# Antibody variants against a Pseudonocardia ACT domain-containing protein

The target was an ACT domain-containing protein from Pseudonocardia: MTVTLTRPAVAPRPVARDLVAQRRVTAYVGGGLDGALRVVAMLRGRMYRVHDLSVDVRDGVVESPVSATVSLTAAEADLLVERLRRMPVVVSADHG

The starting antibody Fv had a heavy chain (HC) and a light chain (LC), each numbered sequentially: VH: EVTLKESGPALVKPTQTLTLTCTFSGFSLSDDDISAGWIRQPPGKALEWLANIFANDQKSYNPSLKNRLTISKDTSKNQVVLTMTNMDPVDTATYYCARLRELIFKVWGQGTMVTVSS VL: DIQMTQSPSSLSASVGDRVTITCLASEDIDDDLAWYQQKPGKAPKLLIYAGKYLESGVPSRFSGSGSGTDYTLTISSLQPEDFATYYCQQKYSLHATFGGGTKVEIK

Here is the predicted structure of the unmutated complex.
Amino acid sequence: MTVTLTRPAVAPRPVARDLVAQRRVTAYVGGGLDGALRVVAMLRGRMYRVHDLSVDVRDGVVESPVSATVSLTAAEADLLVERLRRMPVVVSADHG
Amino acid sequence: EVTLKESGPALVKPTQTLTLTCTFSGFSLSDDDISAGWIRQPPGKALEWLANIFANDQKSYNPSLKNRLTISKDTSKNQVVLTMTNMDPVDTATYYCARLRELIFKVWGQGTMVTVSS
Amino acid sequence: DIQMTQSPSSLSASVGDRVTITCLASEDIDDDLAWYQQKPGKAPKLLIYAGKYLESGVPSRFSGSGSGTDYTLTISSLQPEDFATYYCQQKYSLHATFGGGTKVEIK
Repeated sequence: MTVTLTRPAVAPRPVARDLVAQRRVTAYVGGGLDGALRVVAMLRGRMYRVHDLSVDVRDGVVESPVSATVSLTAAEADLLVERLRRMPVVVSADHG
Repeated sequence: EVTLKESGPALVKPTQTLTLTCTFSGFSLSDDDISAGWIRQPPGKALEWLANIFANDQKSYNPSLKNRLTISKDTSKNQVVLTMTNMDPVDTATYYCARLRELIFKVWGQGTMVTVSS
Repeated sequence: DIQMTQSPSSLSASVGDRVTITCLASEDIDDDLAWYQQKPGKAPKLLIYAGKYLESGVPSRFSGSGSGTDYTLTISSLQPEDFATYYCQQKYSLHATFGGGTKVEIK
């Protein structure tokens, strides 16, 4: 007599997806336009393929959002978000 | 999955011009995914970067070799081409092409050995 | 151009050893460093990017650390398939620069 134990389905090993797609990231920067320019300069210097870029410089507020739509794999998007978070002018950054 | 294959002559005489072609195959990617570089390795020695071409057609060259190198791409054939002038026996090496993403050489071809001798 | 000094140039180790390889950049490269493994007769293979992130399919015994100018590749428990030459490469600038390589040999 065999007792069948219910086992969770074995998912494929989690691997960063290799599909390049347009992915959006947003960084909230300090320093207004100067902070935004530093983010834009980083994107250009690292040869990111940017399809859309928007900046909302906010008067009297610590943070101004800088959003970019970039051709990336999932792993490359994660790296870009981590790079943004490490920039001194970036208060926060995330996907979306 | 993208794969790369180098092609070109195995033997070149001193002073001749070397032309190497890197052919991409696998998934059909947009033009913005065709960034590539060339790296060489003399037998028993370290890797030496030669040139990059980016999806926006910007190019960068090893400064010590830039007068001898030209990199280009033919997107209709999924090819990247390296030309190196005035070959010398010291240029004997395995030449690799590699797909470049974010300045990282992500996927490499198997390499092609080029011997420069009289 | 940014120069990369890799050490040691070679080392001998046994299966199970902890192996550490260092790479020094001539200027701050802001964690923009990749590590490659190359076996004889084969093309290099990317192991680690941005100083510490493992490439897909790379075993967890590989790790990268460091910051600024000083970077380290560690193999926590050396396996037979890890005997190879390892190269660092800075990706901070458009002029890629490789280290001189570290050959890891069986003792």

Every structure and every effect described here was predicted by computer, and none was measured.

## CDR-H3 and CDR-L3

The first step was HC E102L, in CDR-H3. Taken on its own, it was predicted to favor binding, and it was kept. The glutamate had hydrogen-bonded to target Y48 and formed a salt bridge with target R83. Leucine gave up both bonds but still lay against Y48, and now against target E76 too. Removing a negative charge so close to E76 may have helped, as may new contacts from HC L103 to target M47 and from LC K52 and LC Y53 to target E82.

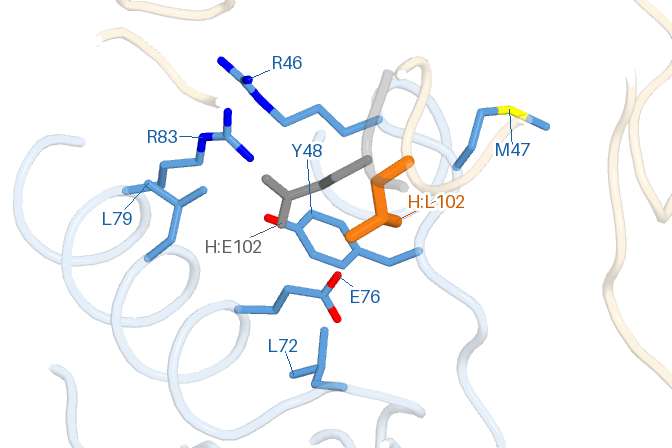
HC E102L, with the old side chain in gray, the new one in orange, and target residues including Y48, E76 and R83 in blue. Each close-up shows one of several predicted models, with close polar atoms joined by dashes; the text follows the consensus of the predictions, so the two can differ.

Next door came HC R101Y. Relative to the best design so far, it made a far poorer predicted binder and was dropped. The arginine had held target E76 in a salt bridge and hydrogen-bonded to the backbone of target S71. The tyrosine variant could not be placed reliably on the target, so its contacts remained unknown.

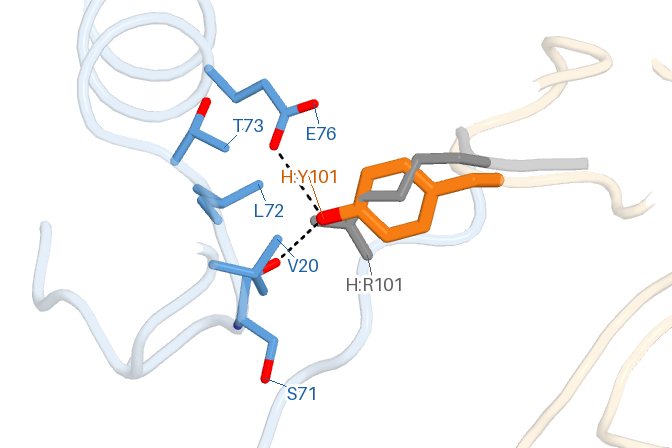
HC R101Y beside target V20, S71 and E76.

Then came LC K91D, in CDR-L3: by prediction a far better binder, and carried forward. The lysine had put a positive charge near target R46 and R83. Aspartate instead made a salt bridge and a backbone hydrogen bond with R46, so repulsion had plausibly become attraction. HC L102 also gained a backbone hydrogen bond to R46, while LC D30 traded its salt bridge there for a backbone hydrogen bond to target R86.

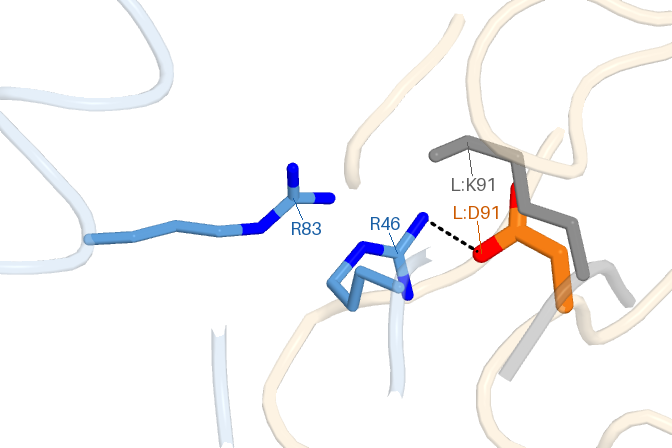
LC K91D beside target R46 and R83.

## Around target R46 and E76

The next step combined HC D33E in CDR-H1 with LC D32Q in CDR-L1. Taken as a pair, they were predicted to disfavor binding and were set aside. The HC position exchanged a salt bridge with target R49 for a hydrogen bond to target S71. At the LC position, salt bridges with target R46 and R83 became hydrogen bonds. Either loss of charge pairing could have been responsible.

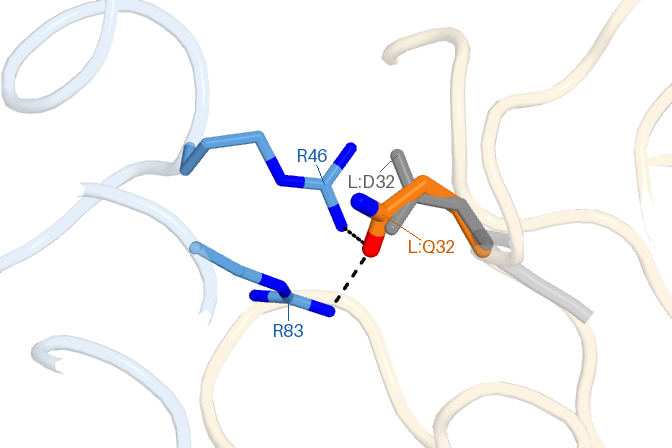
LC D32Q with target R46 and R83.

Relative to the best design so far, HC R101F made a much poorer binder in the prediction and was discarded. The ring rested against target V20, L72 and E76, but offered neither the salt bridge nor the bond to the S71 backbone. Hydrophobic contact seemed a poor substitute, even with HC K106 now pairing with E76.

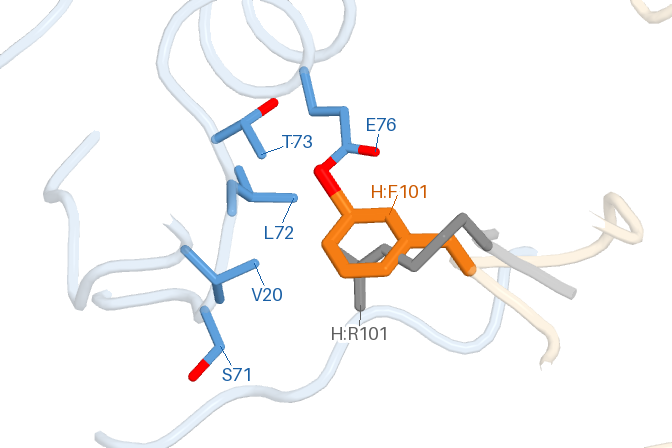
HC R101F among target V20, S71, L72 and E76.

HC R101Q followed: expected to bind far less well, and not kept. Glutamine hydrogen-bonded to target E76, but the charge pair and the bond to target S71 disappeared, and the antibody shifted on the target. Polarity alone was apparently not enough.

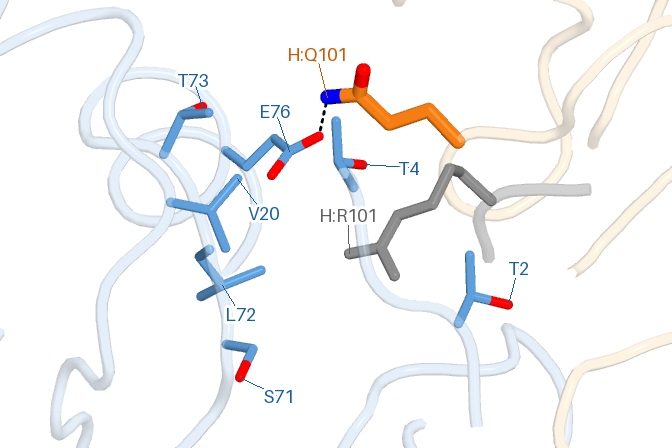
HC R101Q near target V20, S71 and E76.

Taken together, HC N56I in CDR-H2 and LC D91Y were computed to disfavor binding, and both were dropped. The HC position merely moved from grazing target M47 to grazing target R44. The LC tyrosine lost both of aspartate's bonds to target R46 and only brushed target R83. That looked the likelier cause, although the mutations were not tested separately.

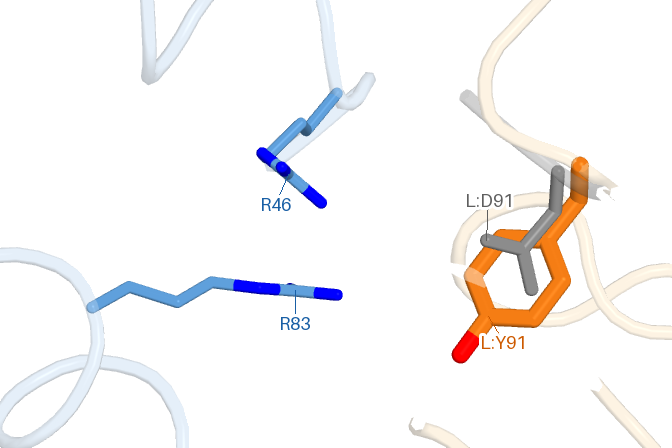
LC D91Y with target R46 and R83.

HC R101Y then returned, now with LC D91 in place. Compared with the best design so far, it again made a far poorer predicted binder and was rejected. This time the tyrosine could be seen leaning on target E76 and hydrogen-bonding to it. Like phenylalanine and glutamine, it lacked arginine's charge and its bond to target S71.

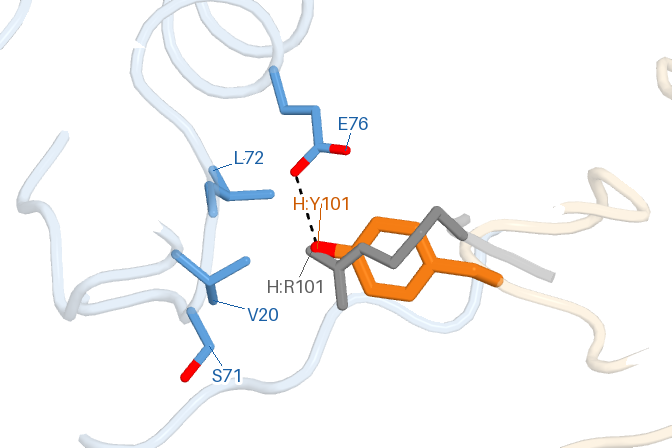
HC R101Y among target V20, S71, L72 and E76.

Next was LC Y92T, in CDR-L3: a poorer binder by prediction, and left behind. The tyrosine had only skimmed target R46, and threonine made no lasting contact. However, neighboring LC D91 lost both its bonds to R46, suggesting that the ring had helped keep that pairing in position.

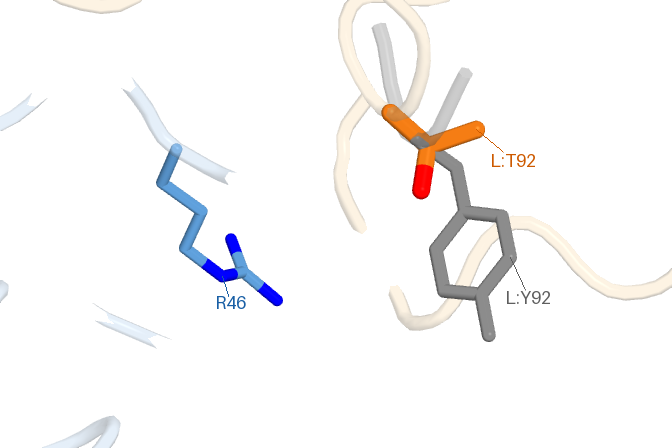
LC Y92T near target R46.

## CDR-L1 and the heavy-chain loops

Taken on its own, LC D31S in CDR-L1 appeared neutral for predicted binding, so the aspartate stayed. It had lain against target R86 and formed a salt bridge with it, whereas serine hardly reached that residue. This particular charge pair seemed to contribute little.

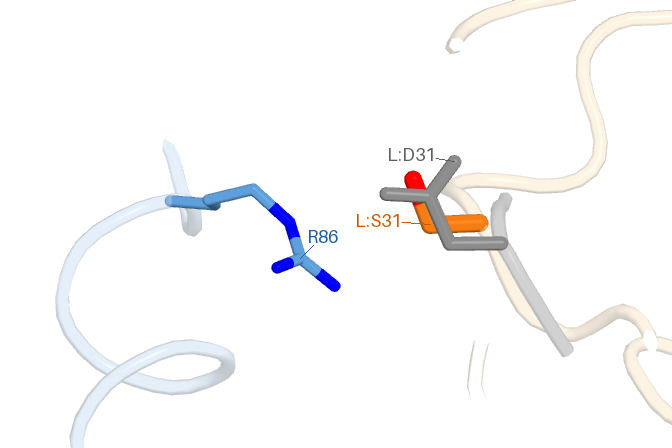
LC D31S near target R86.

The following step paired HC N56Y with HC L103Y, in CDR-H3. Relative to the best design so far, they made a far poorer modelled binder and were discarded. HC Y56 found no stable partner. HC Y103 kept leucine's packing against target R46 and M47 and added a hydrogen bond to the backbone of target G45. Yet LC D91 lost its hold on R46. The bulkier ring may have disturbed that site, though neither mutation was isolated.

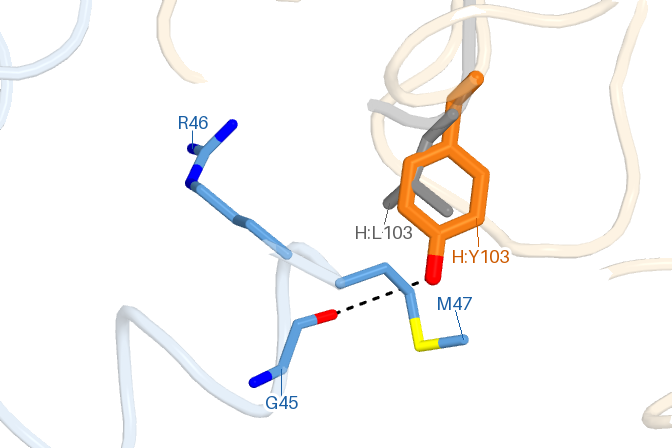
HC L103Y beside target G45, R46 and M47.

Then came LC D32E: expected to bind on par with the best design so far, and not adopted. Glutamate preserved aspartate's salt bridges with target R46 and R83, suggesting that charge mattered more than length here. The backbone hydrogen bond from HC L102 to R46 vanished at no evident cost.

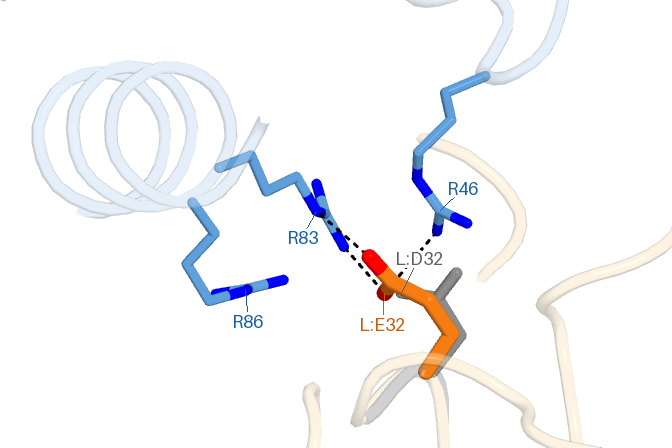
LC D32E with target R46, R83 and R86.

Taken together, HC Q58M in CDR-H2 and HC R101A were predicted to disfavor binding strongly, and neither was retained. Methionine settled against target R44 and M47, where glutamine had only grazed M47. Alanine, however, was too short to replace arginine's bonds to target S71 and E76. The single mutations at HC R101 pointed to that loss as the probable cause.

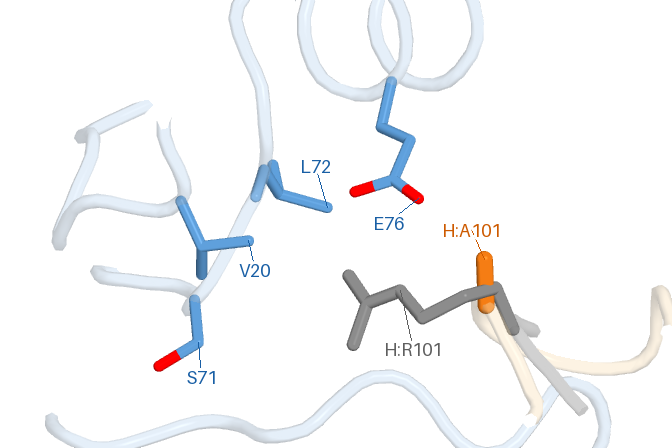
HC R101A near target V20, S71 and E76.

Compared with the best design so far, LC D31T made an equivalent predicted binder and was not taken up. A hydrogen bond to target R86 replaced the salt bridge. As with serine, the position seemed to manage without a negative charge.

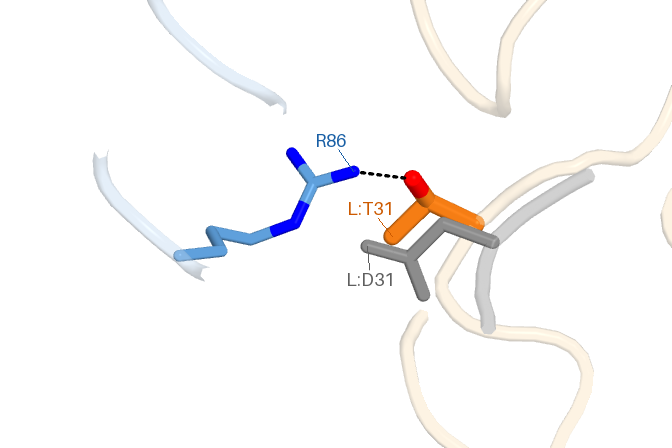
LC D31T beside target R86.

HC D32Q in CDR-H1 arrived with HC R101S: a far poorer binder by computation, and set aside. Glutamine gave up a salt bridge with target R49 and made only faint contact with target V20. Serine hydrogen-bonded to target E76 but lost the salt bridge and the link to target S71. This fitted the other arginine replacements, although HC D32Q may have contributed.

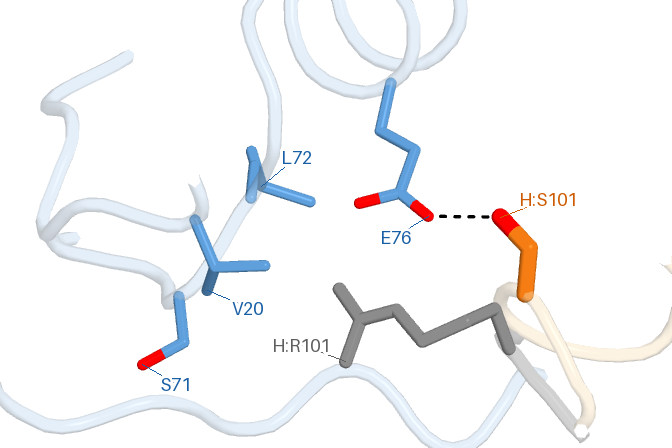
HC R101S near target V20, S71 and E76.

On its own, HC L103E was predicted to disfavor binding and was dropped. Leucine had packed against target R46 and M47, while glutamate kept only M47. The new acid formed no salt bridge with R46, and LC D91 lost its own. A nonpolar neighbor apparently supported that pairing better than another negative charge did.

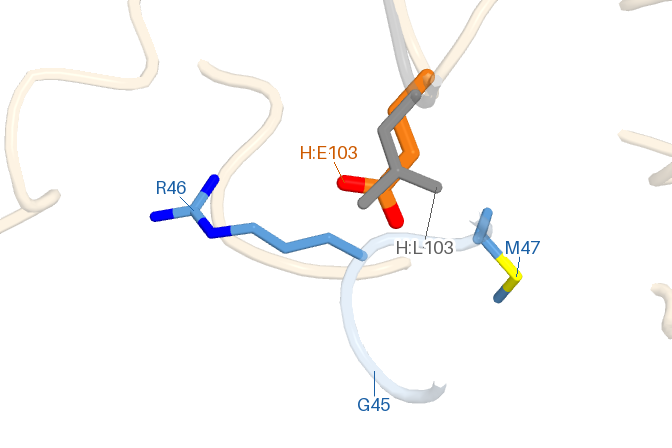
HC L103E with target G45, R46 and M47.

Another step joined HC S30I in CDR-H1 with HC A55W in CDR-H2. Relative to the best design so far, they made a better predicted binder and were kept. Neither original residue had touched the target consistently. Isoleucine now reached target L19, while tryptophan lay against target Y48 and R49 and hydrogen-bonded to the backbone of target M47. HC D31 also gained a salt bridge with R49. The larger side chains plausibly widened the interface, but their shares could not be separated.

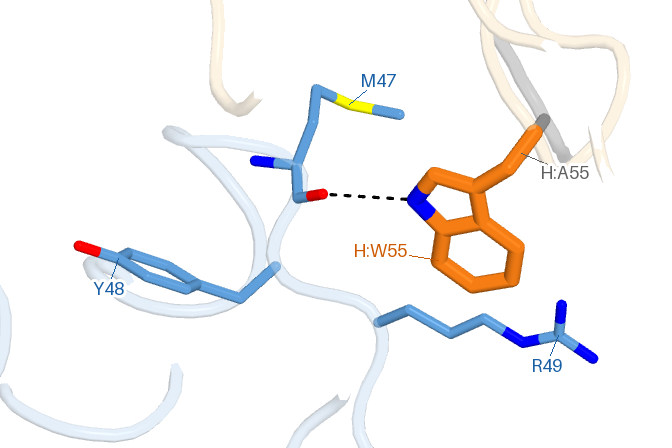
HC A55W beside target M47, Y48 and R49.

## The interface as a whole

The best design overall carried HC S30I, HC A55W, HC E102L and LC K91D, and was predicted to bind far better than the start: VH: EVTLKESGPALVKPTQTLTLTCTFSGFSLIDDDISAGWIRQPPGKALEWLANIFWNDQKSYNPSLKNRLTISKDTSKNQVVLTMTNMDPVDTATYYCARLRLLIFKVWGQGTMVTVSS VL: DIQMTQSPSSLSASVGDRVTITCLASEDIDDDLAWYQQKPGKAPKLLIYAGKYLESGVPSRFSGSGSGTDYTLTISSLQPEDFATYYCQQDYSLHATFGGGTKVEIK

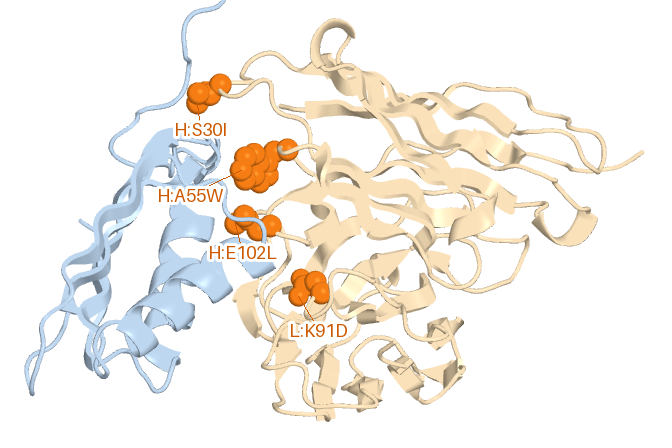
The final complex, with the target in pale blue, the binder in pale orange and the mutated side chains as orange spheres.

The predictions favored acids facing target R46 and R83: aspartate at LC 91, and aspartate or glutamate at LC 32. They strongly favored arginine at HC 101, linking target E76 and the S71 backbone. LC 31, facing target R86, tolerated small neutral polar residues.

Around these charges, they favored leucine at HC 102 and HC 103, against target R46 to Y48, and tyrosine at LC 92. They also favored isoleucine at HC 30 together with tryptophan at HC 55. The packing of LC Y49, LC A50 and LC Y53 against target L79, and of HC F54 against target M47, was present at both start and finish, but those positions were never varied.

What the predictions disfavored was replacing HC R101, placing a positive charge at LC 91, or making nearby changes that separated LC D91 from target R46.